Researcher: An aspartate sits on a helix of our target, a Fis family transcriptional regulator from Chloroflexineae, and the starting nanobody gathers CDR3 side chains around it.

The target is: MPVTLAEVQQLAEQLTPAEQAQLIAHLARRLAETTLIEFPPIPGYSTEDVRSLAREALAVKLYAQGSVSAGWAAQTLGISRRAFLDLLGAYRVPEFDDQIDVAAEARHE

The starting nanobody is: QVQLVESGGGLVQVGGSLRLSCVVSGSVHSMSLMGWYRQAPGKRREMVADILLAGNANYAGSVKGRFTISRDNAKKTSYLQMNNVKPEDTGVYYCRLIFRDIYWGQGTQVTVSS

Predicted structure:
């Protein structure tokens, strides 16, 4: 069960100022190892949906172009490798095709 | 704990319509893929339709033009609108979710009668 922001805020208010400063420094170091992307609100999507969609689309795209492994993409998205491979089917991305069959693609015209 | 509950199954006459619903309960958000599968007696479970978080849908060839999948993210619900049903659509319909892993519902029976 993941914790909520409100629960974390309540606990953080019980820390001493020195402990709060250490928590901030710890979180800042973790964020420095993270890429952050800001998007304006999108009608019809919650903030969490926008974040998840953006992460998912990027991971799938990087996998499809051969930049990352299925394992890396799944770990990054926080889903099982099996779930990620099945998700690729819905995006119409082949699982092991590092080479394009040019003749097969031409016939799909 | 993630649970999927299908509803809306039952008896429908050939050429009729039926709407299936799948409600997801538990600590879930931003569900990557919602879908429907079906299994007829003596046959393997097959994909019917699925729909990505962004709303892009895929369909099995046998149901294209007759079935429509949709989702309501706020209600954590997917819908399968089955129109112009045929005897071969008879089977147990299972809701499927990709969230952190792959989850399945218990299934709902659809029977198409002549």
């Amino acid at each position: 069960m993941p914790v909520t922001l409100a629960e974390v805020q309540q606990l953080a208010e019980q820390l001493t100022p020195a402990e709060q400063a250490q928590l901030i420094a710890h979180l800042a170091r973790r964020l420095a190892e993270t890429t952050l992307i800001e998007f304006p609100p999108i009608p019809g999507y919650s903030t969490e949906d926008v974040r998840s969609l953006a992460r998912e689309a990027l991971a799938v795209k990087l996998y499809a172009q051969g930049s990352v492994s299925a394992g890396w993409a799944a770990q990054t998205l926080g889903i099982s490798r099996r779930a990620f491979l099945d998700l690729l089917g819905a995006y119409r991305v082949p699982e092991f095709d590092d080479q394009i069959d040019v003749a097969a693609e031409a016939r799909h015209e | 704990q993630v649970q999927l509950v299908e509803s809306g199954g039952g008896l429908v006459q050939v050429g009729g319509s039926l709407r299936l619903s799948c409600v997801v309960s538990g600590s879930v958000h931003s569900m990557s893929l919602m879908g429907w599968y079906r299994q007829a007696p003596g046959k393997r479970r097959e994909m019917v339709a699925d729909i990505l978080l962004a709303g892009n849908a895929n369909y099995a060839g046998s149901v294209k033009g007759r079935f429509t999948i949709s989702r309501d993210n706020a209600k954590k619900t997917s819908y399968l609108q089955m129109n112009n049903v045929k005897p071969e659509d008879t089977g147990v319909y299972y809701c499927r979710l990709i969230f952190r892993d792959i989850y399945w519902g218990q299934g709902t029976q659809v029977t198409v009668s002549s």

Modeller: That is target D86, numbering each chain sequentially, with no antibody scheme. Every structure and binding outcome here is predicted, and none is measured.

Researcher: The first trial swaps binder H to N at position 29 and N to V at position 58. H29 rests against target E48, while N58 hydrogen-bonds to target R92 and the A90 backbone. Should I worry about binding?

Modeller: Yes, it is predicted to worsen sharply, with no reliable placement on the target. Valine cannot make N58's side-chain hydrogen bonds, but either swap could be responsible. The start remains the parent, our best design so far.

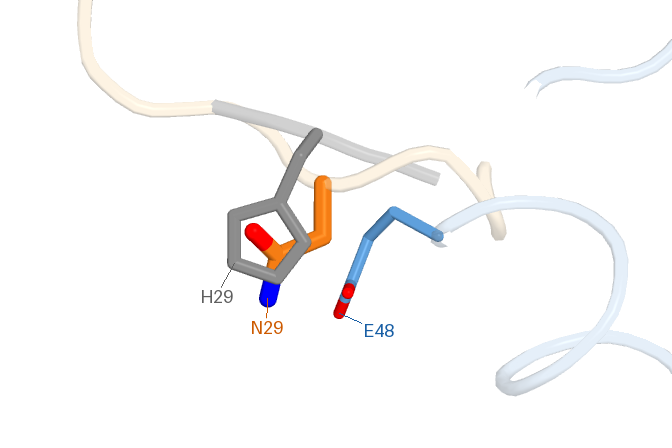
H to N at position 29, overlaid on the parent's pose near target E48, with the old side chain gray, the new orange and the target blue. Throughout, dashed lines are the polar contacts of just the one model drawn; the text counts only contacts that most of the models share.

Researcher: In CDR2, binder L53 touches target D49 and L53. Is binding enhanced by L to I at position 53?

Modeller: No, it is predicted to be essentially unaltered, so the parent stays. Isoleucine meets target S52 and L53, while CDR1 loses packing against E48 and L87. A similarly sized hydrophobe seems acceptable.

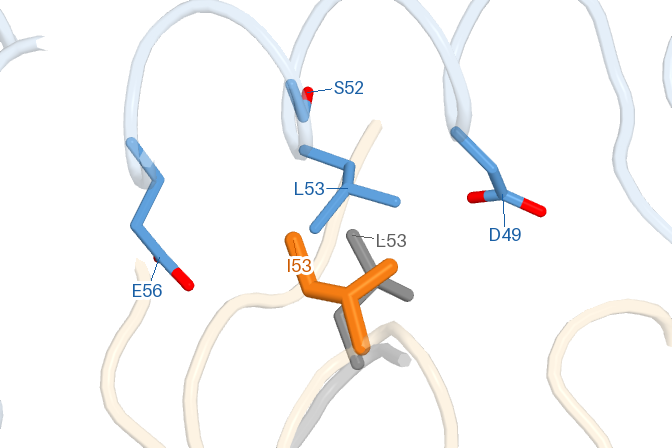
L to I at position 53, with target D49, S52, L53 and E56.

Researcher: I102 in CDR3 lies against target R82, A83 and D86. If the binder carried I to Q at position 102, would binding strengthen?

Modeller: No, it is expected to weaken greatly, and no convincing complex emerges. Despite its charges, this patch offers carbon surfaces that probably suit a nonpolar side chain better than an amide.

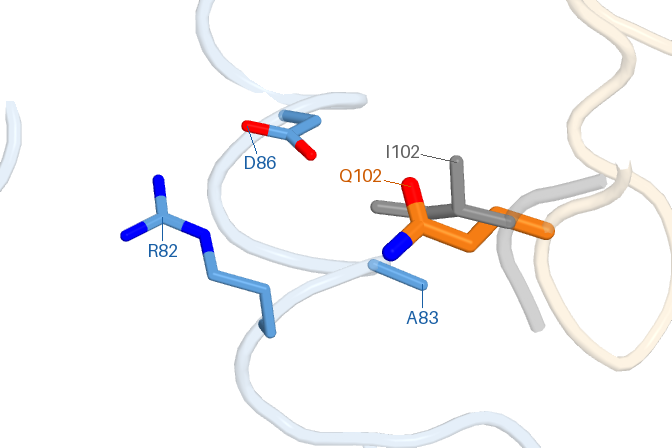
I to Q at position 102, with target R82, A83 and D86.

Researcher: S32 in CDR1 hydrogen-bonds to target E56 and touches L87. What's the verdict on S to V at position 32?

Modeller: Unfavorable: weaker predicted binding. Valine touches both residues but loses the hydrogen bond, and binder I98 loses contact with target L87. E56 probably needs a polar partner.

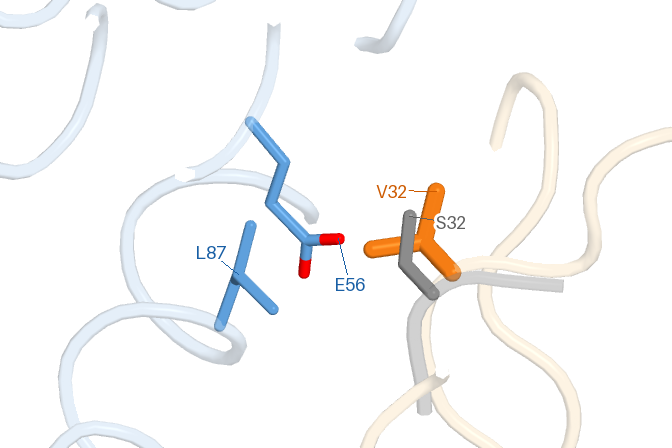
S to V at position 32, with target E56 and L87.

Researcher: D50 in CDR2 only grazes target A90. True or false: D to S at position 50 binds less tightly than the parent.

Modeller: True, as modelled. Serine still grazes A90, while binder S32 loses its packing against target L87. The contacts at position 50 don't explain the drop.

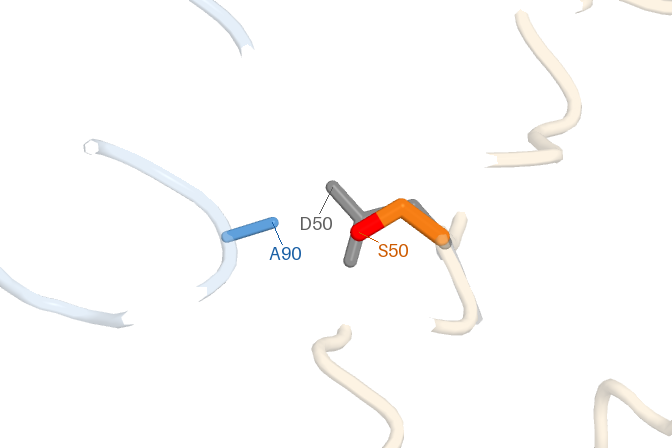
D to S at position 50, with target A90.

Researcher: N56 in CDR2 has no lasting target contact. Is N to R at position 56 an upgrade?

Modeller: No, more of a predicted sidegrade, and it isn't kept. Arginine hydrogen-bonds to the backbone of target A90 and Y91 but approaches R92, so repulsion may cancel the gain.

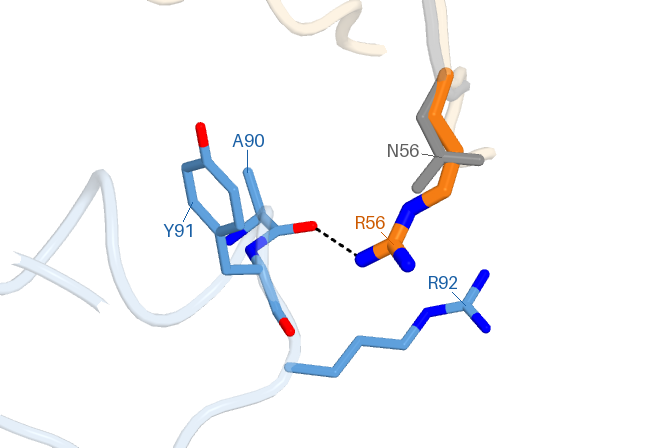
N to R at position 56, with target A90, Y91 and R92.

Researcher: L52 in CDR2 nestles against target A90 and Y91. I'm worried L to K at position 52 might wreck binding. Should I be?

Modeller: Yes, predicted binding is far worse, with no dependable docking arrangement. Burying a charge against a methyl group and an aromatic ring is probably costly.

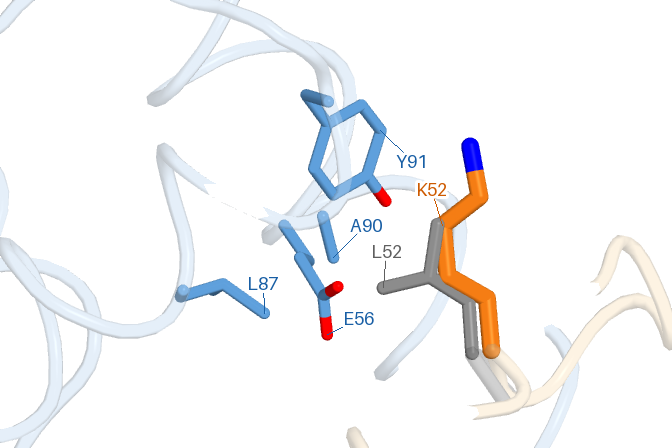
L to K at position 52, with target E56, L87, A90 and Y91.

Researcher: F99 in CDR3 just brushes target I79. Is binding enhanced by F to K at position 99?

Modeller: No, it is diminished in the prediction, and the binder's placement becomes uncertain. So light a contact hardly explains that, though the ring may support the loop's shape.

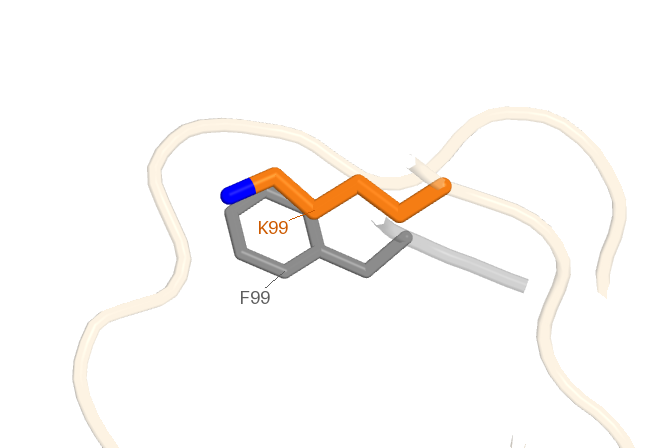
F to K at position 99, with no target residue close enough to draw.

Researcher: A57 in CDR2 makes no consistent target contact. If the binder carried A to E at position 57, would binding get stronger?

Modeller: Yes, it is predicted to, and E57 joins the parent. Glutamate makes no consistent contact either, so the interface offers no direct explanation.

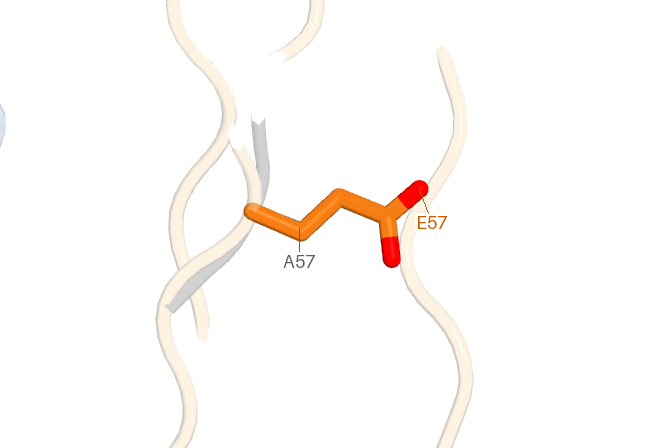
A to E at position 57, with no target residue near enough to show.

Researcher: D101 in CDR3 hydrogen-bonds to target S80. What's the verdict on D to N at position 101?

Modeller: Unfavorable: computed binding weakens. Asparagine only skims target S80 and A83, while binder I98 and I102 lose contact with target L87 and D86, respectively. The carboxylate is probably the better hydrogen-bond acceptor, helping seat the loop.

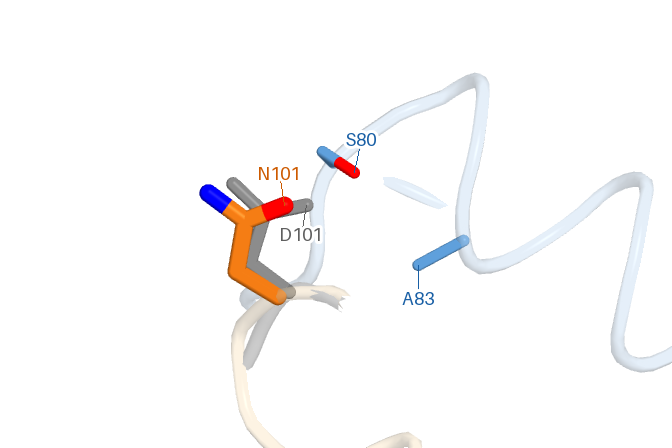
D to N at position 101, with target S80 and A83.

Researcher: Binder S30 hydrogen-bonds to target D49 and S52 and the E48 and D49 backbone. Binder N58 holds target A90 and R92. True or false: S to I at position 30 with N to L at position 58 loosens binding.

Modeller: True, by a large predicted margin, leaving no credible complex. Both swaps remove hydrogen-bonding groups, a plausible cause, but their effects can't be separated.

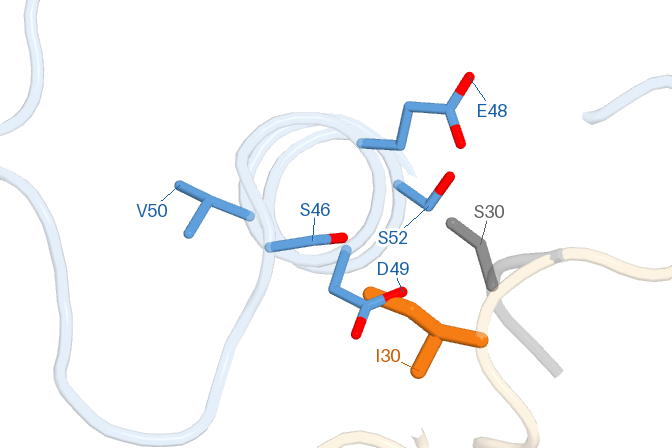
S to I at position 30, overlaid on the parent's pose near target E48, D49 and S52.

Researcher: Back to binder F99, which brushes target I79. Is F to W at position 99 an upgrade?

Modeller: No, a sidegrade in the prediction, so the parent stands. Tryptophan brushes I79 too. Given the lysine result, an aromatic ring may be what matters.

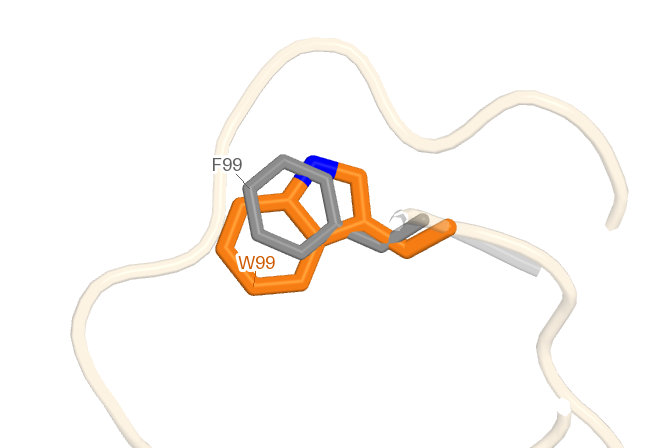
F to W at position 99, with no target residue within drawing range.

Researcher: Binder L52 touches target A90 and Y91. Binder L53 touches target D49 and L53, and its backbone now hydrogen-bonds to Y45. Should I worry about L to F at both positions 52 and 53?

Modeller: Yes, binding is predicted to worsen greatly, without a trustworthy pose. The rings may be too bulky, though either alone might be tolerated.

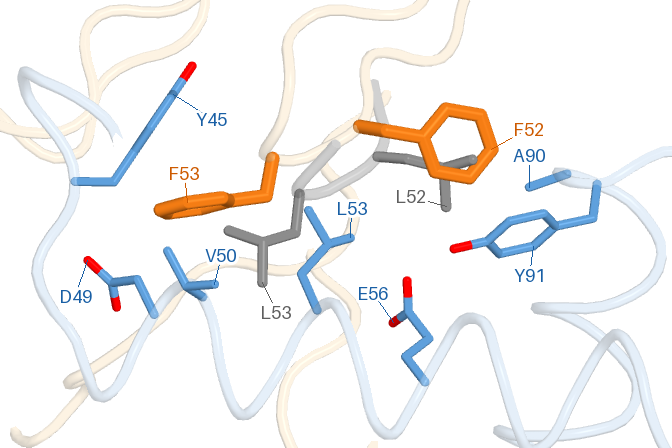
L to F at positions 52 and 53, with target residues including Y45, D49, L53, A90 and Y91.

Researcher: Binder I102 covers target R82, A83 and D86. Is binding enhanced by L in place of I at position 102?

Modeller: No, modelled binding is diminished. Leucine reaches the same residues, so the contacts don't explain it. Isoleucine's branching near the backbone may fit better.

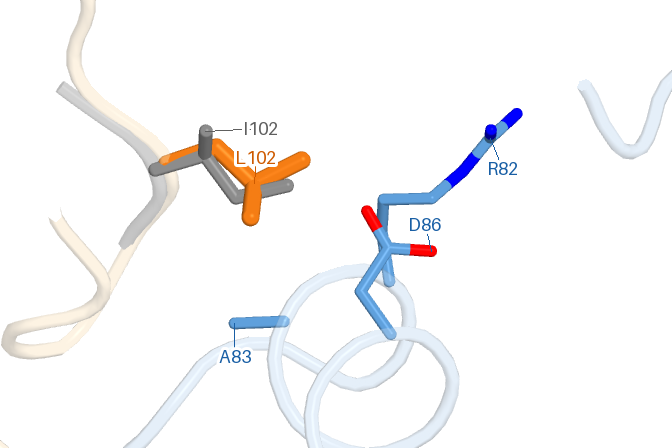
I to L at position 102, with target R82, A83 and D86.

Researcher: R96 in CDR3 leans on target D86 and forms a salt bridge with it. If the binder carried R to K at position 96, would binding strengthen?

Modeller: Yes, it is expected to, and K96 enters the parent. Lysine keeps the salt bridge without the packing, and binder L33 shifts from target A90 to L87. The slimmer cation may let its neighbors settle better.

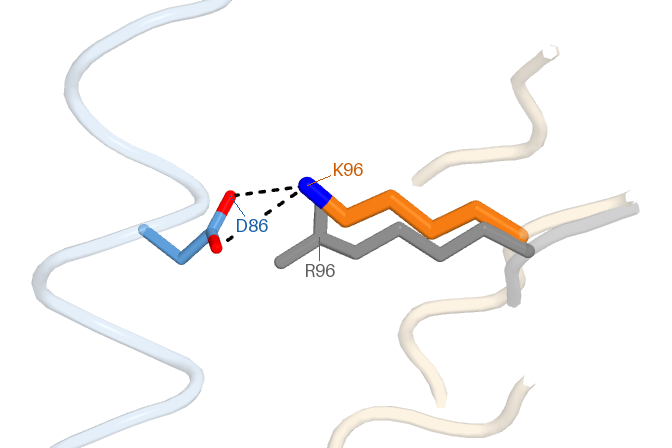
R to K at position 96, with target D86.

Researcher: Binder A54 touches target L53 and hydrogen-bonds through its backbone to Y45, while binder F99 grazes target I79. What's the verdict on A to G at position 54 with F to W at position 99?

Modeller: Favorable: stronger predicted binding, and both carry forward. Glycine keeps the Y45 bond but drops the L53 contact, and tryptophan still grazes I79. Since W99 alone changes little in an earlier parent, glycine's backbone freedom may help, but no trial isolates it.

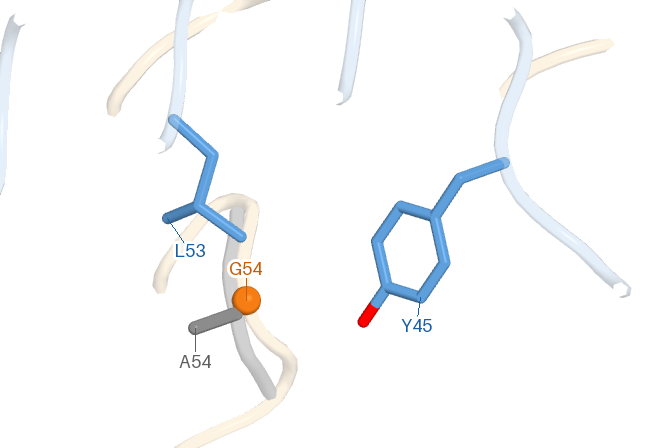
A to G at position 54, with target Y45 and L53.

Researcher: Binder K96 pairs with target D86. True or false: K to P at position 96 binds less tightly than the parent.

Modeller: True, far less tightly in the prediction, with no clear binding mode. Proline cannot form the salt bridge and may also distort the base of CDR3.

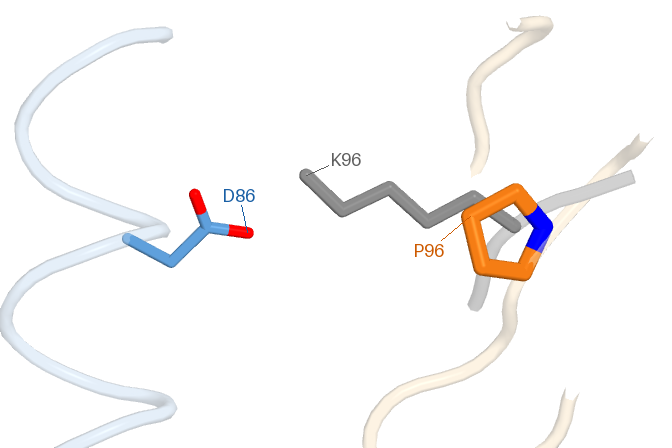
K to P at position 96, overlaid on the parent's pose near target D86.

Researcher: Binder S32 still hydrogen-bonds to target E56 and touches L87. Is S to K at position 32 an upgrade?

Modeller: No, a computed sidegrade, so serine stays. Lysine forms a salt bridge with target E56 and lies against E56, I79 and L87. Binder S30 loses its hydrogen bond to target S52, which may offset those gains.

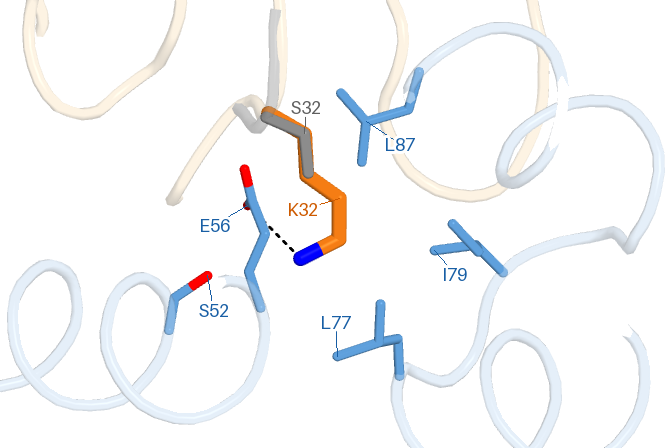
S to K at position 32, with target S52, E56, L77, I79 and L87.

Researcher: Which design is best overall?

Modeller: The one with G54, E57, K96 and W99. It is predicted to bind far better than the start, with moderate confidence in its interface.

Its sequence is: QVQLVESGGGLVQVGGSLRLSCVVSGSVHSMSLMGWYRQAPGKRREMVADILLGGNENYAGSVKGRFTISRDNAKKTSYLQMNNVKPEDTGVYYCKLIWRDIYWGQGTQVTVSS

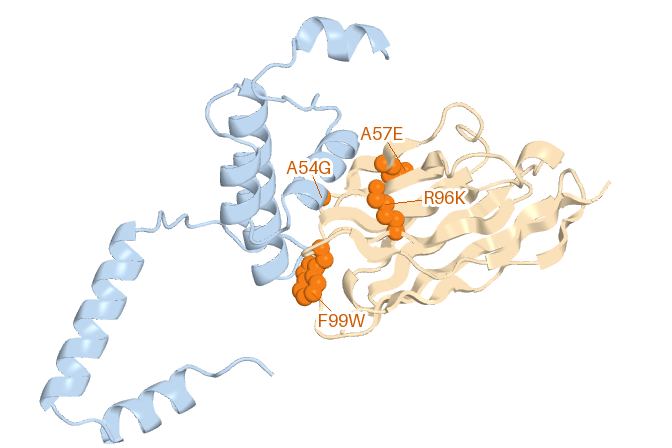
The final complex, with the target pale blue, the binder pale orange and side chains that differ from the start as orange spheres.

Researcher: What does this target want from a binder?

Modeller: Around target D86, the predictions favor a cation at binder position 96, preferably lysine, alongside nonpolar I98 and I102. Position 102 prefers isoleucine even to leucine. Binder D101 and the R100 backbone hold target S80.

In CDR2, they favor aliphatic side chains at 52 and 53, against target A90 and Y91 and target L53, respectively. Binder G54 bonds to target Y45, and position 32 suits a polar or positive partner for target E56. Binder S30 and N58 supply hydrogen bonds that look worth keeping, though the evidence comes from paired swaps. With little or no direct contact, binder D50, E57 and an aromatic at 99 are also favored.

The predictions argue against lysine at 52 or 99, valine at 32, amides at 101 or 102, proline at 96, and phenylalanines at 52 and 53 together. Extra contacts alone, as at 56, need not improve predicted binding.